Designing a minibinder against an isochorismatase-like protein

This site on a bacterial isochorismatase-like domain-containing protein poses a mixed chemical problem. Aliphatic and aromatic side chains lie beside acidic, basic and amide groups, so a binder has to cover greasy surface without stranding polar atoms away from water. All structures and binding outcomes here are computed, not measured.

Target sequence: MKPRINAKRAAVLVLDVQNDLVQITPRIKENRILENIAAVIAAARRRRVPVIHITASVRGDFLDIPRDNPLWDGLRKSRQLIFGTRGAAIHRKVRPLKNELVLNKTCVDPFLTTNLGQALQNHDVNAVILTGLWTNWVVEATARHASDMGYRVFIARECVASNTAENHEFAINHILPTICYVVGVKDVLSALR

Starting binder, 63 residues in three helices: SEADYDAALAEFLRVRDRFPDDEDAVMDAFKRLTRAGVNAGNEEALSWFRIVWGPGFNEEDWR

Co-folded model of the target and the binder:
Amino acid sequence: MKPRINAKRAAVLVLDVQNDLVQITPRIKENRILENIAAVIAAARRRRVPVIHITASVRGDFLDIPRDNPLWDGLRKSRQLIFGTRGAAIHRKVRPLKNELVLNKTCVDPFLTTNLGQALQNHDVNAVILTGLWTNWVVEATARHASDMGYRVFIARECVASNTAENHEFAINHILPTICYVVGVKDVLSALR
Amino acid sequence: SEADYDAALAEFLRVRDRFPDDEDAVMDAFKRLTRAGVNAGNEEALSWFRIVWGPGFNEEDWR
């Protein structure tokens, strides 16, 4: 069964599609992940559906992230996702327009350290279409949070990828279908016509 | 060593910034960084590599 996406109440979220993450995500080119995301963004723009870009980036002095945390300690030591670096920049294939929101977070879940919730309310949104990296990280966290808040959540499966196939497949097949609608990119494009 | 790790990190960041469209060069530099992190025994750096390479990450494979 394919649930209907109401474009008038939808927003597309482009989650953490940043150079540092793209460059270390396997099969992103083979599976045309960036091209599929770009197609969804283009369709949303033509349909005047809000496109909201989320980035994860941290201060070079690391004052805005915790210590004694495996994720943040690792990122600190590897100097990835540092604000203002090319590594933290949004990938050029999904480059935001000037009139599109870009919200930066210092955690995995975008609702916690950004105005995403307010932005969705201001655009009268009750459905979110999730795209980005990584499937079992920001995509799953956003899906869980938005589902708990009562949003209709849609995942375009060809628009998400993760660090390993195993992590991606577990999230996309066993977790995400229980809390949201995992759909094909063609379903999203059709809804955004 | 930590000095070897720091040199591998500087090289990775240089390649990332100067050759961003050369996916093979960036991945090769990242693999060298992973190896340097393993050889240095840097637990904070290894924390990132365990996440990136996944639960099958085995330090012996990177020596």

Each round alters the reference, meaning the best design so far.

1. Q: Is E11D/E23L/N42D likely to hurt the interaction with the target?
A: No, it is predicted to help, and this design becomes the reference. In binder helix 2, Glu23 only grazes target Lys29, whereas Leu23 rests against target Gln23. Binder loop residue 42 turns simple contact with target Lys77 into a salt bridge. Either gain could matter; position 11 makes no lasting contact before or after.

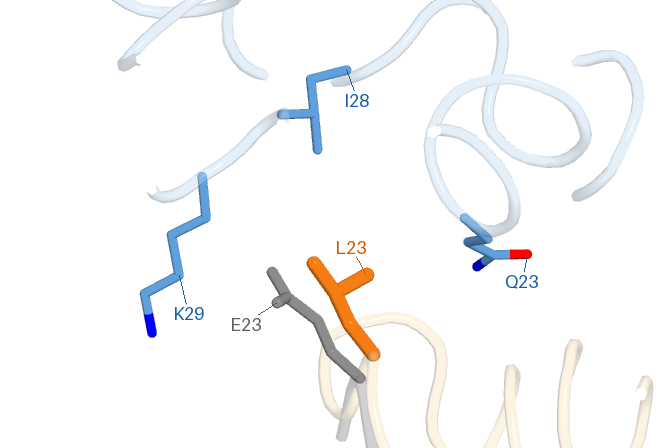
E23L beside target Gln23, Ile28 and Lys29, with the old side chain gray, the new one orange and target residues blue. Only one of the repeated predictions is pictured each time, with dashes for its possible hydrogen bonds; the discussion ignores those that don't recur across predictions.

2. Q: What consequence does W48L/I51V have for binding?
A: Predicted binding becomes much weaker, so the reference stays. In binder helix 3, Trp48 covers target Leu71, Gly74, Leu75 and Trp134 and hydrogen-bonds to Gln80; leucine reaches only Gly74 and Leu75. Valine at binder position 51 trades target Leu71 for Trp134. Both smaller side chains probably underfill this hydrophobic patch.

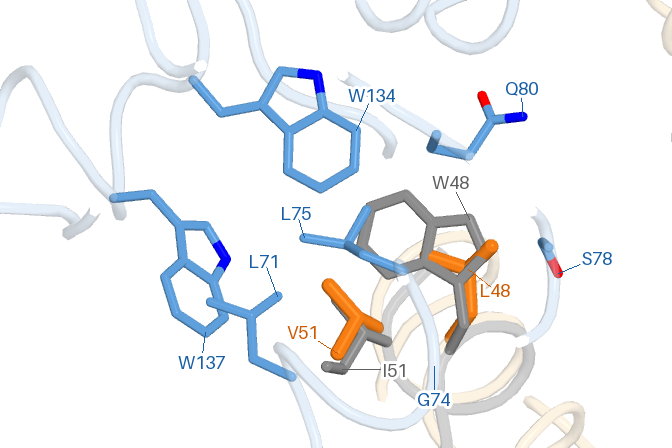
W48L/I51V among target Leu71, Leu75, Gln80, Trp134 and Trp137.

3. Q: Would you expect P20R/I51L to destabilise the complex?
A: Yes, the complex is likely much less stable, and the changes are dropped. In the reference, Pro20 hydrogen-bonds through its backbone to target Gln23, and Ile51 nestles against target Leu71 and Trp137. The variant cannot be placed reliably, so its contacts offer no explanation.

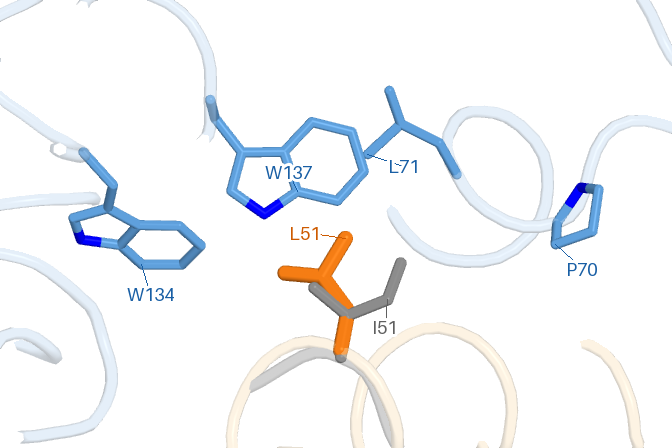
I51L near target Pro70, Leu71, Trp134 and Trp137.

4. Q: Could you tell me whether P20D/F30D is likely to harm the interaction?
A: Yes, it likely harms it greatly, and the reference stands. No dependable binding arrangement emerges. Binder Phe30 normally lies against target Ile24, where a carboxylate would be costly to bury, though the loop change may also contribute.

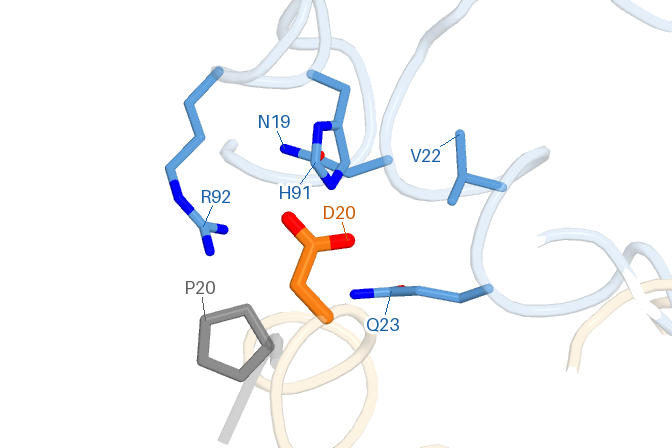
P20D overlaid on the reference pose, near target Asn19, Gln23 and Arg92.

5. Q: What does D21S/E44S/A45Y do to binding?
A: Modelled binding becomes far weaker, and nothing is kept. Binder Ser44 removes a like-charge pairing with target Asp73, Tyr45 leans on target Lys77, and Ser47 gains hydrogen bonds to the target backbone. However, salt bridges disappear from binder Asp21 to target Arg92 and from binder Glu2 and Asp42 to target Lys77, plausibly outweighing those gains.

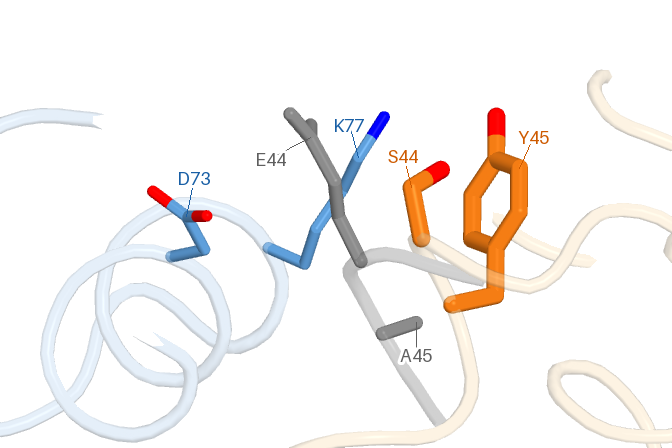
E44S/A45Y beside target Asp73 and Lys77.

6. Q: Should we expect E44H/V52Q to destabilise the complex?
A: Yes, a large loss of stability is predicted, so the reference holds. Binder His44 still touches target Asp73 and Lys77, without glutamate's negative charge. Binder Gln52 keeps valine's contacts, reaches target Trp134 and hydrogen-bonds to the backbone of target Ile24. Burying an amide here may cost more than that bond repays.

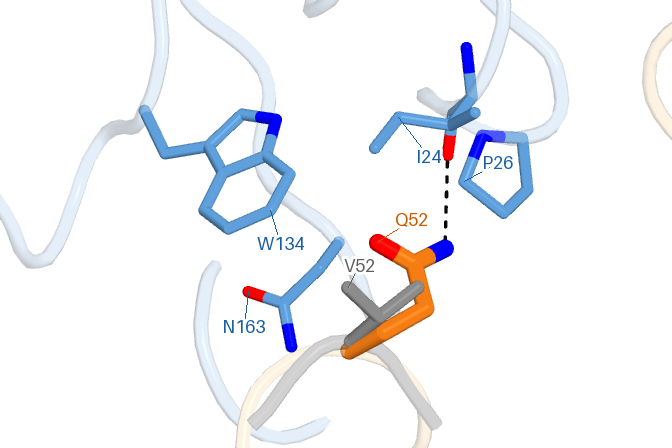
V52Q among target Ile24, Pro26, Trp134 and Asn163.

7. Q: Is L9N/D17N/M27R likely to hurt the interaction?
A: Yes, it likely hurts considerably, and the changes are discarded. Binder position 9 exchanges packing against target Ser78 and Arg79 for a hydrogen bond to the Ser78 backbone. Binder Arg27 only brushes target Ile24, where methionine sits closely, while Asn17 retains the backbone bond to target Arg86. Lost packing is a plausible cause.

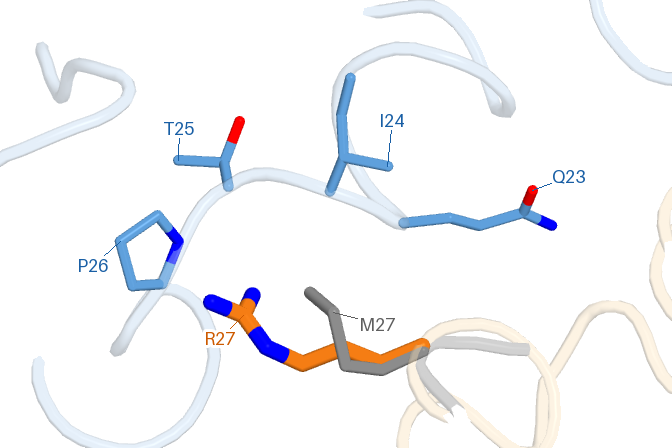
M27R near target Ile24, Thr25 and Pro26.

8. Q: How does A10R/P20I affect binding?
A: Predicted binding becomes stronger, giving a new reference. Binder Ile20 preserves proline's backbone bond to target Gln23 and adds packing against target Asn19 and Arg86, while binder Asp21 settles against target Arg92. Position 10 has no persistent contact either way, so the loop is the likelier source, though untested alone.

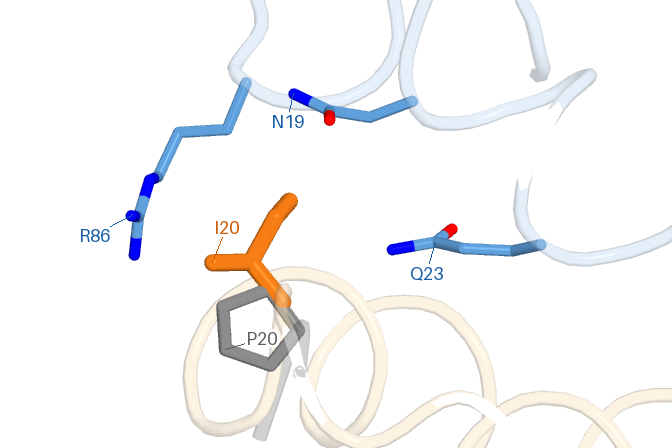
P20I beside target Asn19, Gln23 and Arg86.

9. Q: Would you expect E2Y/R16F to make the complex less stable?
A: Yes, probably far less stable, and the reference remains. The variant's placement is uncertain. Binder Glu2 scarcely reaches target Lys77, but Arg16, in helix 1, forms a salt bridge with target Asp20 that phenylalanine cannot supply.

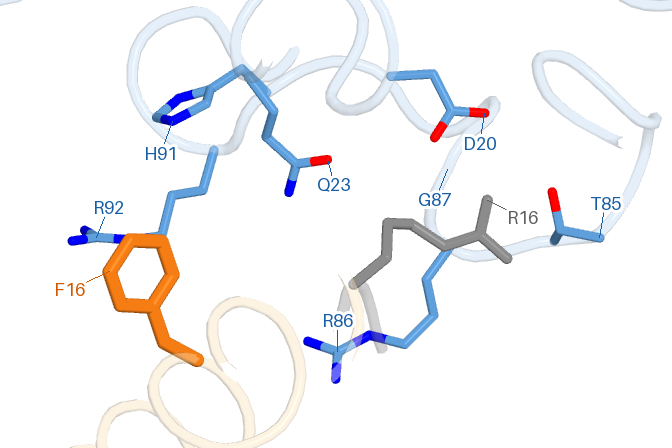
R16F overlaid on the reference pose, near target Asp20, Arg86 and Gly87.

10. Q: Could you say whether E2Q/G37A is likely to hurt the interaction?
A: No, it is expected to help, and both changes enter the reference. Binder position 2 still skims target Lys77, and position 37 still lacks stable contact, although binder Ala45 now presses against Lys77. The contacts explain little; alanine may steady helix 2 better than flexible glycine.

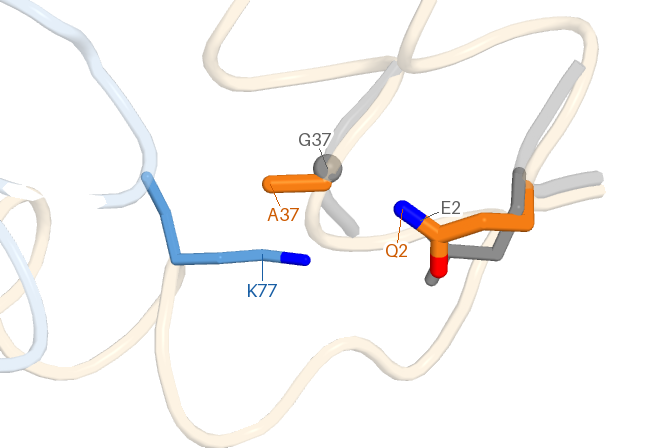
E2Q/G37A with target Lys77.

11. Q: What consequence does Q2M/M27E have for binding?
A: Essentially none is predicted, so the reference is retained. Binder position 2 remains marginal to target Lys77. Binder Glu27 gives up methionine's packing against target Ile24 and merely grazes Gln23, suggesting that this packing is dispensable and was not the main problem in round 7.

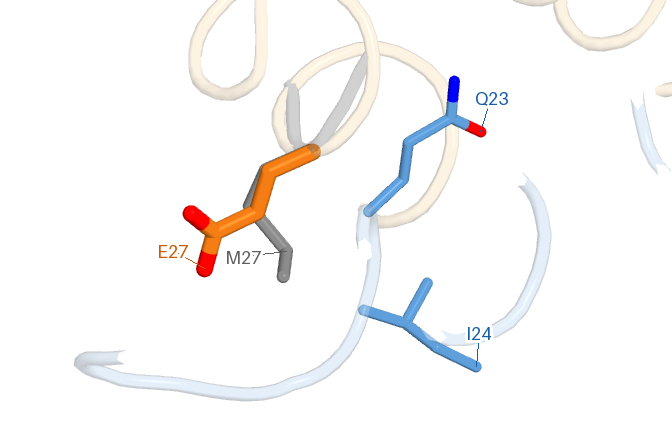
M27E beside target Gln23 and Ile24.

12. Q: Would R16V/I51R be expected to destabilise the complex?
A: Yes, severe destabilisation is predicted, and neither change survives. No reliable placement is found. Valine cannot replace binder Arg16's salt bridge to target Asp20, and binder Arg51 would bring charge toward target Leu71 and Trp137. Either could be responsible.

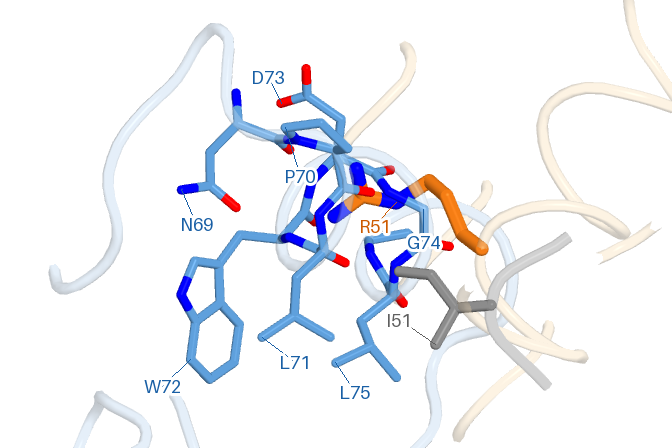
I51R overlaid on the reference pose, near target Pro70, Leu71 and Leu75.

13. Q: Is L13S/M27Q/V52L likely to impair the interaction?
A: Yes, it likely impairs it badly, leaving the reference in place. There, binder Leu13 meets target Arg79, while Met27 and Val52 meet target Ile24. The variant has no trustworthy pose, but round 11 points suspicion toward positions 13 and 52.

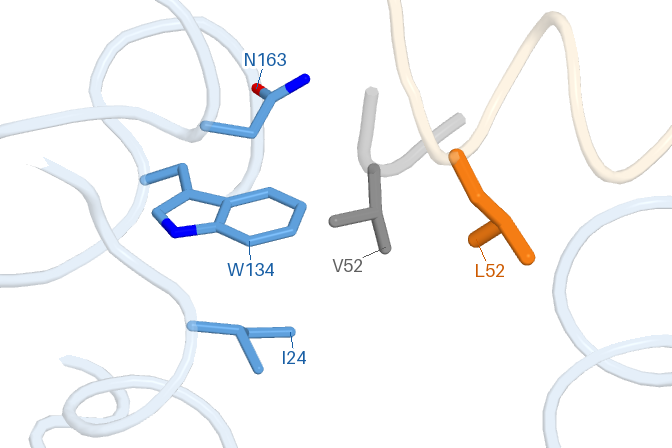
V52L overlaid on the reference pose, near target Ile24, Trp134 and Asn163.

14. Q: What happens to binding with S47N/I51Q?
A: Computed binding becomes much weaker, and the changes are set aside. In the reference, Ser47 hydrogen-bonds to the backbone of target Pro70 and Gly74, and Ile51 covers hydrophobic surface. Amides may fit neither spot, although the variant's geometry is too uncertain to tell.

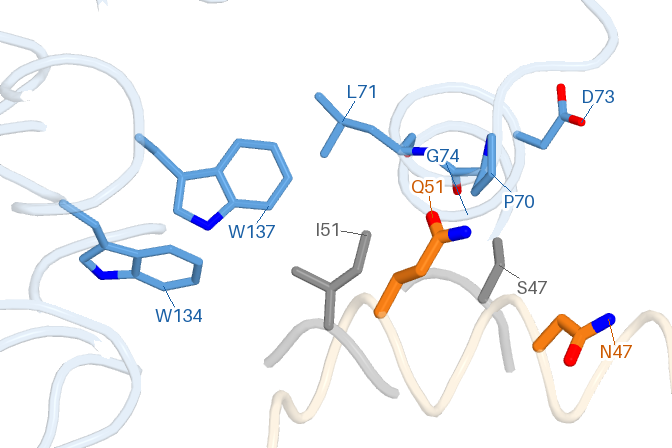
S47N/I51Q overlaid on the reference pose, near target Pro70, Leu71, Gly74 and Trp137.

15. Q: Do you expect L9I/I20G to destabilise the complex?
A: Yes, the complex is likely destabilised, so the reference continues. Binder Ile9 keeps leucine's contacts with target Ser78 and Arg79, but Gly20 loses the packing against target Asn19 and Arg86. Binder Ser47 also loses its bond to target Pro70. New packing elsewhere, against target Asp73 and Ser78, apparently fails to compensate.

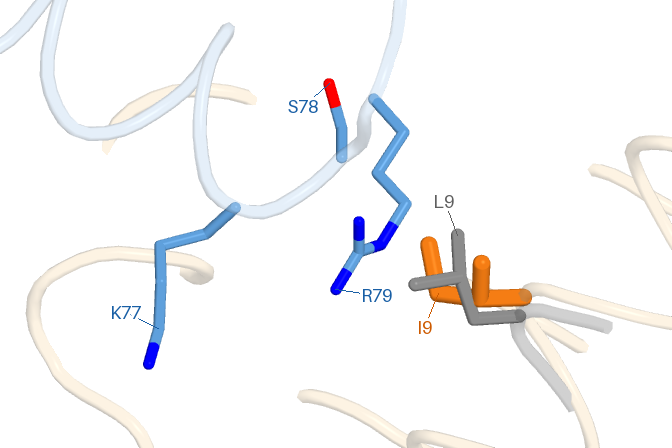
L9I beside target Lys77, Ser78 and Arg79.

16. Q: Could you let me know whether V26A/V52Q is likely to hurt the interaction?
A: Yes, it likely hurts greatly, and the reference is unchanged. The variant cannot be positioned with confidence. Alanine would shorten binder Val26's reach toward target Gln23, while Gln52 again puts a polar group beside target Ile24. This echoes round 6, though neither round isolates V52Q.

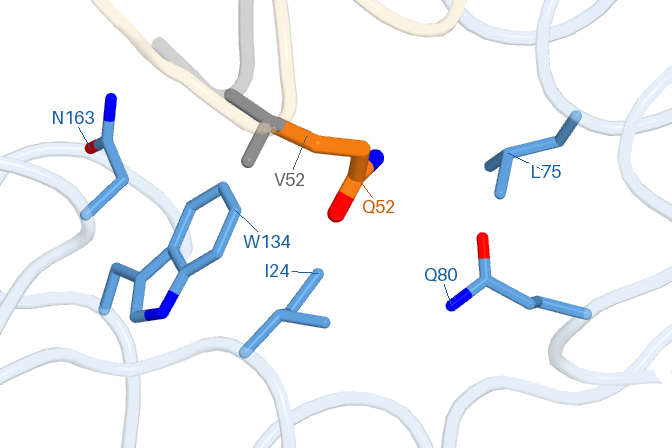
V52Q overlaid on the reference pose, near target Ile24, Trp134 and Asn163.

The best design comes from round 10. It carries E2Q/A10R/E11D/P20I/E23L/G37A/N42D and is predicted to bind far better than the start, with a confidently modelled interface.

Final sequence: SQADYDAALRDFLRVRDRFIDDLDAVMDAFKRLTRAAVNAGDEEALSWFRIVWGPGFNEEDWR

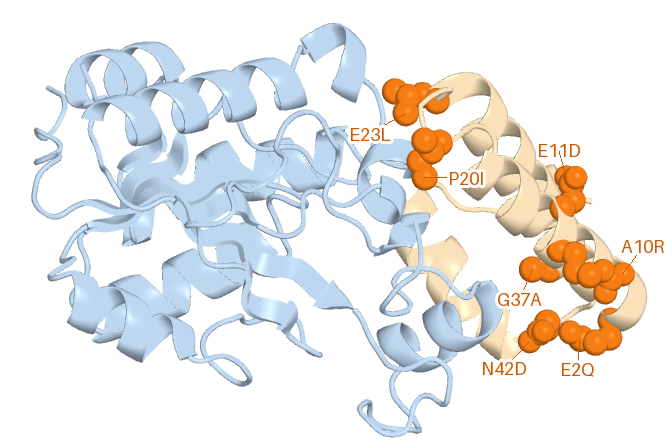
The final complex, with the target pale blue, the binder pale orange and side chains that differ from the start as orange spheres.

Because changes always come in groups, preferences at single positions are inferences. The predictions favor a hydrophobic centre of binder Trp48, Ile51 and Val52, supported by Phe30, against target Ile24, Leu71, Leu75, Trp134 and Trp137. Around it, they favor aliphatic side chains at binder positions 9, 13, 20, 23 and 26, and a small hydrogen-bonding serine at 47. At the rim, they favor complementary charges: binder Arg16, Asp21 and Asp42 opposite target Asp20, Arg92 and Lys77, respectively. Binder positions 2 and 27 appear to allow some variation. The predictions argue against shrinking Trp48, replacing the beta-branched residues at 51 and 52, putting polar groups in the hydrophobic centre, or giving up the rim's salt bridges.